Nanobody design against a cysteine-rich CPCC domain

A tyrosine on a strand stood out at this site, among neighbours that all belonged to loops and helices. The target was a cysteine-rich CPCC domain-containing protein from Bacillales, possibly a single domain of it, and the binder was a 118-residue nanobody.

Target sequence: MKREKCPCCGFPTIEERGIFDICELCYWEDDGQDDPNANEVWGGPNGNYSLTEARKNFKEHLIMYRDRRNIEK

Starting nanobody: EVQLQESGGGLVQAGGSLRLSCAASGSIPSDDSMGWYRQAPGKQREVVAVIISETLIVYVDSVKGRFTISRDNAKNTVYLQMNSLKPEDTAVYYCNVRFKAGLAVQEWGKGTLVTVSS

Backbone model:
Amino acid sequence: MKREKCPCCGFPTIEERGIFDICELCYWEDDGQDDPNANEVWGGPNGNYSLTEARKNFKEHLIMYRDRRNIEK
Amino acid sequence: EVQLQESGGGLVQAGGSLRLSCAASGSIPSDDSMGWYRQAPGKQREVVAVIISETLIVYVDSVKGRFTISRDNAKNTVYLQMNSLKPEDTAVYYCNVRFKAGLAVQEWGKGTLVTVSS
Repeated sequence: MKREKCPCCGFPTIEERGIFDICELCYWEDDGQDDPNANEVWGGPNGNYSLTEARKNFKEHLIMYRDRRNIEK
Repeated sequence: EVQLQESGGGLVQAGGSLRLSCAASGSIPSDDSMGWYRQAPGKQREVVAVIISETLIVYVDSVKGRFTISRDNAKNTVYLQMNSLKPEDTAVYYCNVRFKAGLAVQEWGKGTLVTVSS
């Protein structure tokens, strides 16, 4: 079964774009946000994170959000 | 609290192979993720290969076809078979576990050094 790439981490972890499938590698919940509007904060399950910020968090901390339990250890 | 211990690192010439092992101090549920990450000098830690669930394994593109991750749940151990090694694979390799309970709480090993000489 072909999986689609998560827009946050780039790994093939989601089954279909734009249906709130959760990437189990970076925990981005795919609301359909993509590069044309990556800097926007859409709210919803990703809270106050834009896709751009989620990508930065994954690059730096290996997860889309900043949780002290995941970063400070 | 689970502790992770990596082994199998070392010095190898390009084209060679190594097999890394990571043993967990306790049982890791089969649906919780186990994987390998690496950090080269002066760079950020990156994904190498992760068994995310019983049905989903991911690899970074640069290792596809060369590295194979596997898991022995009875031994609470994850392995990384590394073939056709290149100098750019030189890094400290870290074992990682992420528990789906507790908002993806994770544990890291201490790391094992892999050096690939040209």

Residues are numbered sequentially along each chain, without an antibody numbering scheme. All structures were modelled, and every statement about binding is a prediction from those models, not a measurement.

At the start, the nanobody's framework residues Y37, R45 and W108 gathered around target L62, while its V47 and V60 lay against target F11. CDR2 covered target R3, F11, P12, T13, E24 and L25. CDR3 reached target E24, L25, L62, Y65 and the strand tyrosine, Y27. Each mutant was built on the current lead, initially this design, and compared with it.

1. Introducing G102A into CDR3 gave no predicted shift in binding. Neither glycine nor alanine held a steady contact with the target, so the extra methyl group apparently had nothing to engage. The starting design remained the current lead.

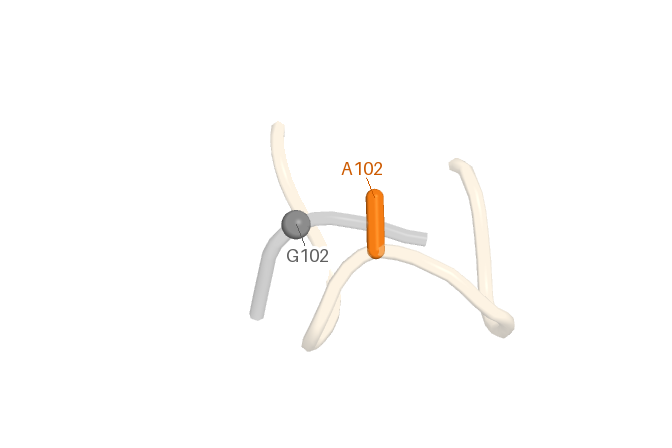
G102A, with no target residue near enough to draw; close-ups show the old side chain in gray, the new one in orange and target residues in blue. Throughout, dashed lines are the polar contacts of just the one model drawn; the description keeps to bonds found in a majority of the models.

2. A104G with Q106M, both in CDR3, came out stronger than the current lead in the prediction. Alanine had rested on target Y27, whereas glycine only grazed Y27, I63 and Y65. At 106, a glutamine that brushed target N70 became a methionine packed against target L62, a natural partner for a flexible, nonpolar chain. Binder V105 also gained target R69, while binder V60 left target F11. Neither mutation was tested alone, so the credit could not be divided. Both were carried forward.

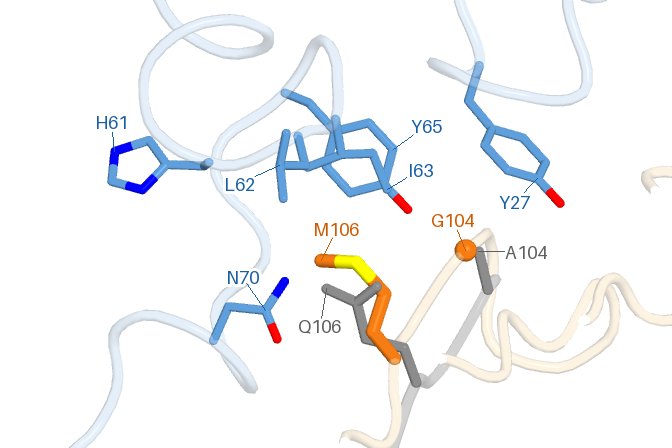
A104G and Q106M beside target Y27, H61, L62, I63, Y65 and N70.

3. When R98K and G104Y were applied in CDR3, modelled binding weakened. Arginine had hydrogen-bonded to the backbone of target L25 and L62 and leaned on Y27; lysine kept only the Y27 contact. The new tyrosine also lay against target Y27, and binder E107 gained a salt bridge to target K73. Either the lost hydrogen bonds or the added bulk could have been responsible, and the pair was dropped.

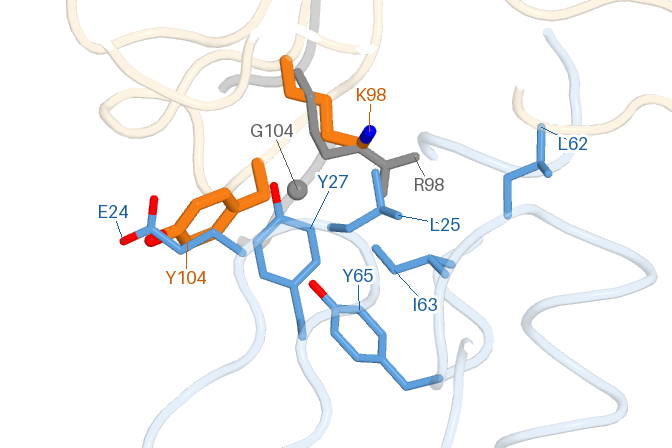
R98K and G104Y with target E24, L25, Y27, L62, I63 and Y65.

4. Combining V50I in CDR2 with G102L in CDR3 left predicted binding about where it was. Valine had packed against target L25, but isoleucine only skimmed it, while binder R98 picked up contact with that leucine. At 102, leucine stayed as marginal to target Y65 and R69 as glycine had been. Neither larger side chain found a firm seat, and neither was kept.

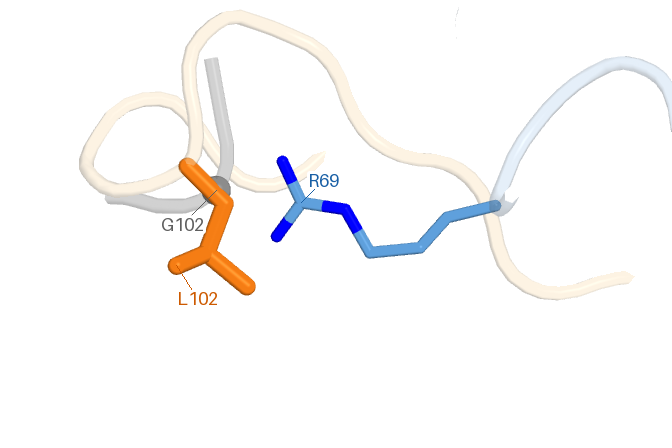
G102L near target R69.

5. G104L was computed to be roughly equivalent to the current lead. Leucine settled against target Y27, I63 and Y65, a chemically suitable surface that glycine had hardly reached. However, binder L103 lost its backbone hydrogen bond to target Y65, and binder R45 came off target L62. The gains and losses may have cancelled, and glycine stayed.

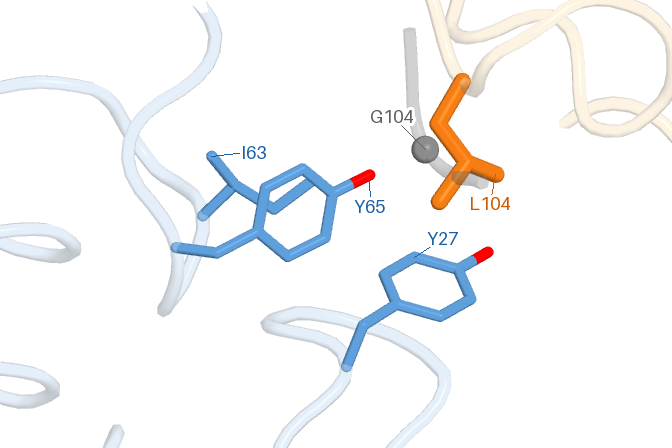
G104L among target Y27, I63 and Y65.

6. With G104W, the hold on the target was expected to weaken. In place of glycine's glancing contacts, the indole packed against target Y27 and I71. Binder R98 traded its hydrogen bond to the target L62 backbone for one to E24, and gained packing on L25. Binder K100 lost its salt bridge to target E24, and binder L103 its backbone bond to target Y65. The large ring probably displaced its neighbours in the loop, and it was not retained.

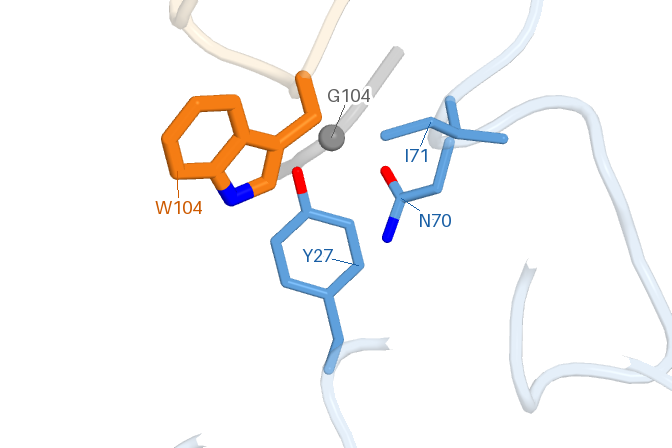
G104W with target Y27, N70 and I71, the old binder superposed on the new pose.

7. Introducing G104Q produced no real change in predicted binding. Unlike glycine, glutamine hydrogen-bonded to target Y27 and packed against Y27 and I63, while its backbone bonded to target N70. Elsewhere, binder V60 and R98 gained target F11 and L25, but binder R45, V50 and V58 lost target L62, L25 and P12, respectively. Filling this position again seemed to redistribute contacts without a net benefit, so the current lead stood.

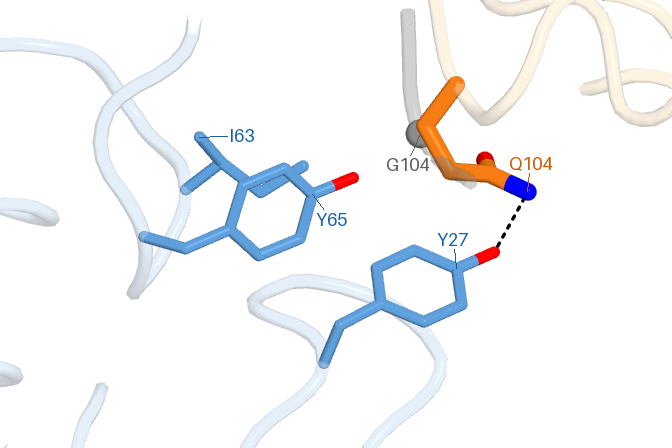
G104Q alongside target Y27, I63 and Y65.

8. V50Y, in CDR2, was predicted to be far weaker than the current lead. Tyrosine met target L25 just as valine had, but the salt bridge from binder K100 to target E24 disappeared. New links from binder D61, V60 and G104 to target K5, F11 and N70, respectively, did not compensate. The ring was probably too large for the space beside target L25, and valine stayed.

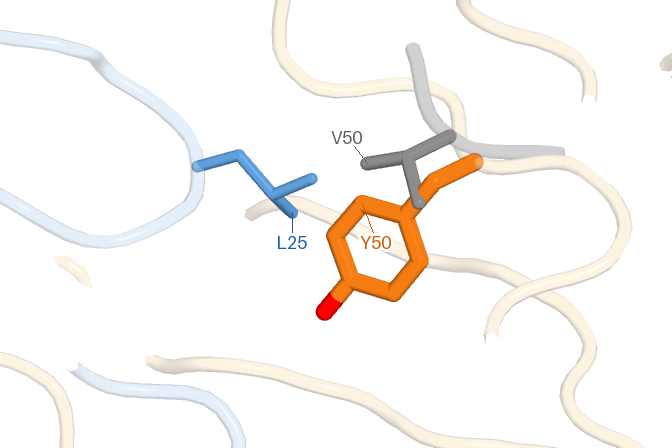
V50Y against target L25.

9. When K100Y and V105W were applied in CDR3, computed binding declined. Lysine had formed a salt bridge with target E24 and valine had rested on target R69, yet neither aromatic replacement found a steady partner. Binder R98 also lost its bond to the target L62 backbone, though it gained packing on L25, and the binder G102 backbone bonded to target Y65. Losing the charge pair was a plausible cause, but it was not isolated. Both mutations were discarded.

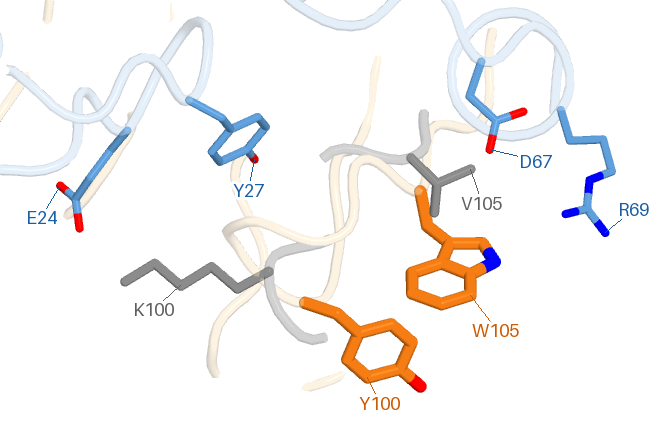
K100Y and V105W near target E24, Y27, D67 and R69.

10. Introducing R98L into CDR3 brought a predicted improvement in binding. Arginine's hydrogen bonds to the backbone of target L25 and L62 went, and leucine packed against both L25 and Y27. The binder G104 backbone also gained a hydrogen bond to target N70. Burying a charge between nonpolar side chains is costly, which may explain why a leucine did better despite the lost bonds. This mutant became the current lead.

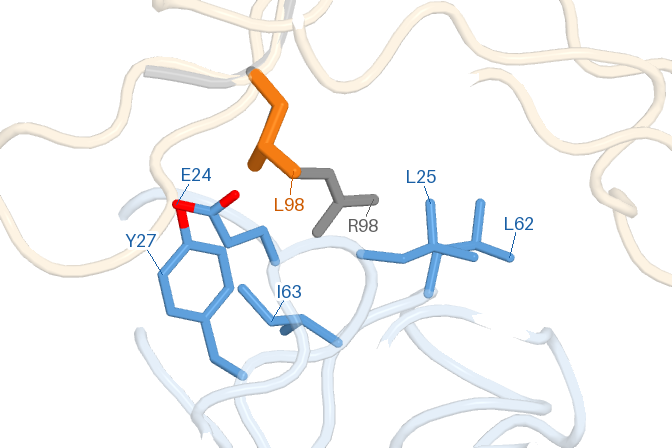
R98L with target E24, L25, Y27, L62 and I63.

11. V50F in CDR2 with G102Y in CDR3 was far weaker than the current lead in the model. Phenylalanine kept valine's contact with target L25, tyrosine kept the backbone hydrogen bond that glycine now made to target R69, and binder M106 slipped off target N70. These small differences hardly explained the drop. The V50Y result cast suspicion on the ring at 50, without clearing G102Y, and neither was kept.

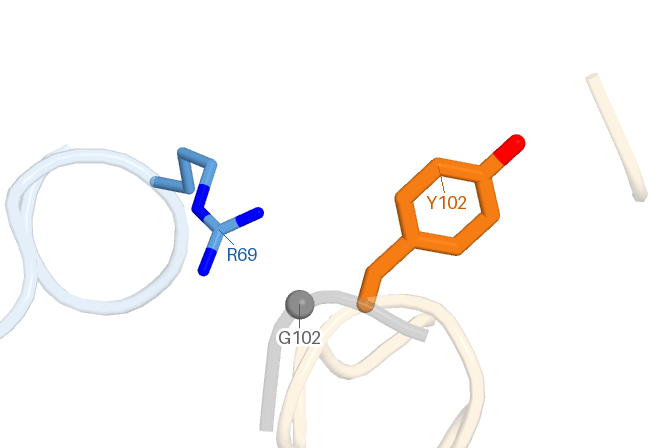
G102Y beside target R69.

12. With L56Q in CDR2, the interaction was expected to weaken. Leucine had spanned target R3 and T13, whereas glutamine touched only R3. A polar amide was probably a poorer cover for the threonine methyl and the arginine's aliphatic stem. Leucine stayed.

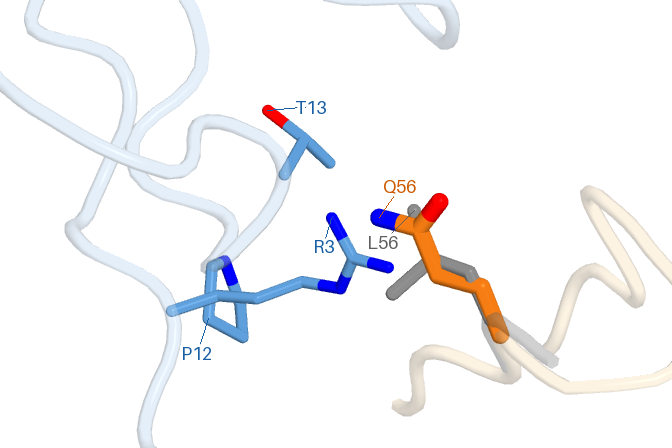
L56Q near target R3, P12 and T13.

13. Introducing L56D caused a steep decline in predicted binding. Aspartate formed a salt bridge with target R3 but gave up leucine's packing on R3 and T13. In CDR3, K100 gained packing and a backbone bond to target Y27, and G104 a backbone bond to target Y65, while G102 lost its bond to target R69. The charge pair apparently could not replace nonpolar coverage, and the mutant was set aside.

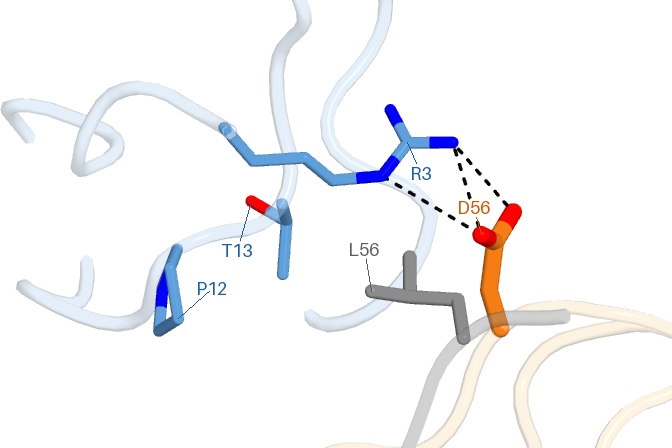
L56D with target R3, P12 and T13.

14. L98F, in CDR3, was computed to be weaker than the current lead. Leucine had lain against target L25 and Y27; phenylalanine kept Y27 but exchanged L25 for I63. Binder G102 lost its backbone bond to target R69, while framework Q44 gained target E60. Being hydrophobic was evidently not enough here, and leucine, probably the better shape, was retained.

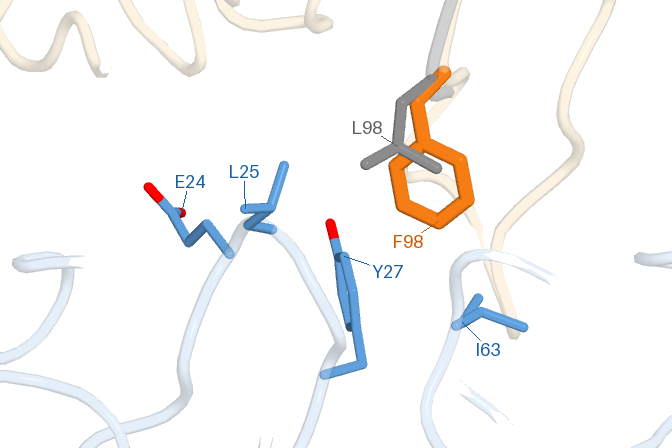
L98F among target E24, L25, Y27 and I63.

15. When L56F was applied in CDR2, predicted binding weakened. The ring touched target R3 and T13 as leucine had, but binder V58 lost target P12 and binder M106 lost target N70. The extra bulk may have disturbed the neighbouring fit. Leucine stayed, having outperformed polar, acidic and aromatic replacements.

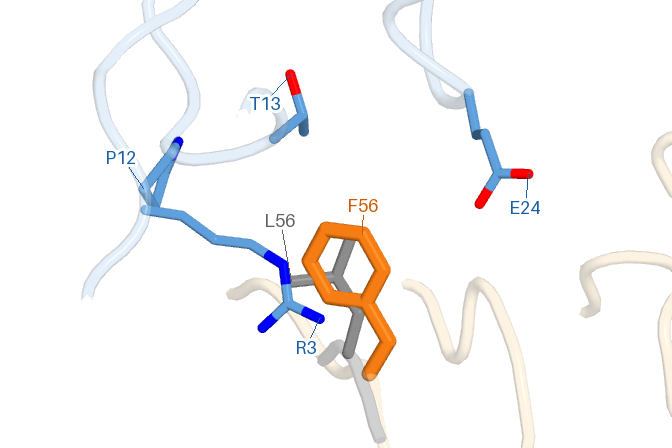
L56F beside target R3, P12, T13 and E24.

16. Introducing G102V into CDR3 improved predicted binding. Glycine's backbone hydrogen bond to target R69 gave way to only fleeting contact with Y65 and R69. Binder L98 also lost target Y27, and binder G104 lost its bond to target N70. The contacts did not explain the gain. A beta-branched residue might have restrained the loop in a way that alanine and leucine, tried in earlier backgrounds, did not, but that was conjecture. This mutant became the current lead.

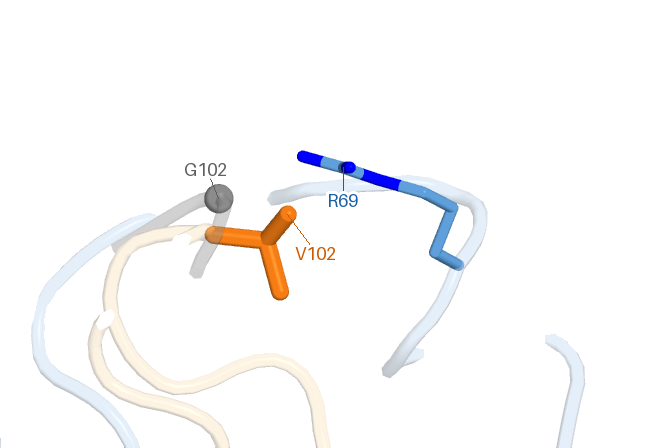
G102V near target R69.

17. V58I in CDR2 with L98F in CDR3 was modelled as far weaker than the current lead. Isoleucine preserved valine's contacts with target F11 and P12, while phenylalanine again abandoned target L25, lying against Y27 and I63. Binder K100 and M106 lost packing on target E24 and I63, although the backbones of binder V102 and G104 bonded to target R69 and N70. L98F had already been unfavourable alone, but the share due to V58I remained unknown. Neither was kept.

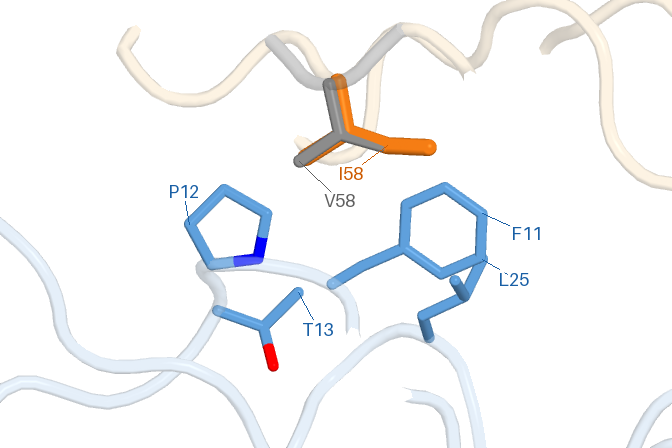
V58I with target F11, P12, T13 and L25.

18. With L103I and V105S in CDR3, binding was expected to weaken sharply. Leucine's backbone bond to target Y65 was replaced by isoleucine packing on Y27 and Y65 and a backbone bond to R69. Serine scarcely reached target R69, where valine had packed. Binder L98 moved from target L25 to Y27, and binder K100 and M106 lost packing on target E24 and I63. The loop seemed to have reseated, though neither mutation could be singled out, and both were dropped.

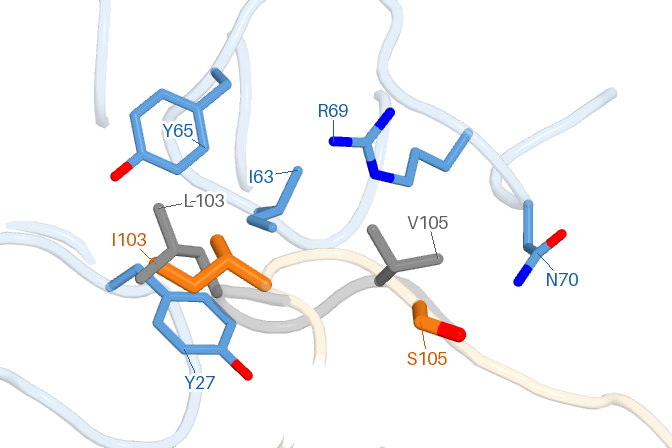
L103I and V105S with target Y27, I63, Y65, R69 and N70.

19. Introducing G104L again, now alongside L98 and V102, gave a large decline in predicted binding. Leucine turned glycine's light contacts into packing on target Y27, I63 and Y65 and a backbone bond to N70. Binder I52, L98 and L103 gained target L25, Y27 and R69, respectively. However, binder L98 left target L25, K100 lost packing on target E24, and L103 lost its bond to target Y65. A mutation that had been neutral was now costly, perhaps because the altered loop had less freedom to accommodate it. Glycine stayed.

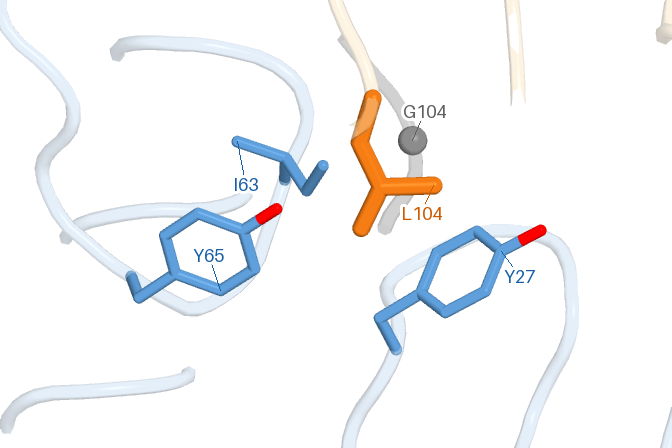
G104L against target Y27, I63 and Y65.

The best design overall was mutant 16, carrying R98L, G102V, A104G and Q106M, all in CDR3. It was predicted to bind far better than the start, with a confidently modelled interface.

Final nanobody: EVQLQESGGGLVQAGGSLRLSCAASGSIPSDDSMGWYRQAPGKQREVVAVIISETLIVYVDSVKGRFTISRDNAKNTVYLQMNSLKPEDTAVYYCNVLFKAVLGVMEWGKGTLVTVSS

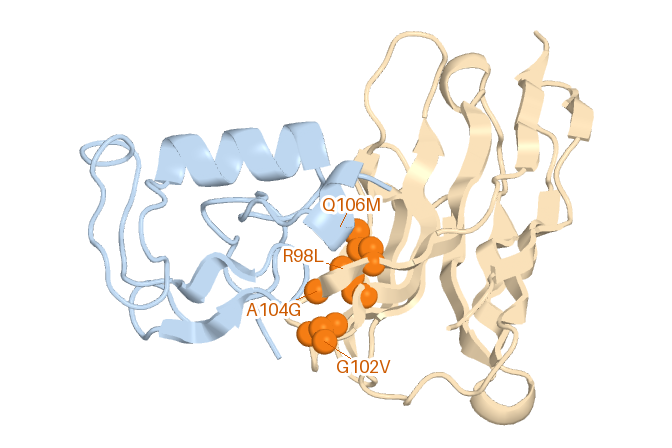
The final complex, with the target in pale blue, the binder in pale orange and side chains that differ from the start as orange spheres.

For this target, the predictions favoured modest aliphatic side chains over the central patch: binder valine at 50 and leucine at 98 against target L25. They also favoured leucine at 56 across target R3 and T13. Binder V47 and V58 covered target F11, and binder Y37, R45 and W108 surrounded target L62, though none of these was varied alone. Binder M106 joined them at target L62 and extended to I63 and N70.

The favoured CDR3 kept K100 paired with target E24, the L103 backbone bonded to target Y65, V105 on target R69 and E107 paired with target K73. It had valine at 102, for reasons the contacts left open, and glycine at 104, where no larger residue subsequently helped. The predictions argued against aromatic rings at binder 50, 56, 98 and 104, against polar or acidic residues at 56, and against adding a local contact at the expense of the loop's existing fit.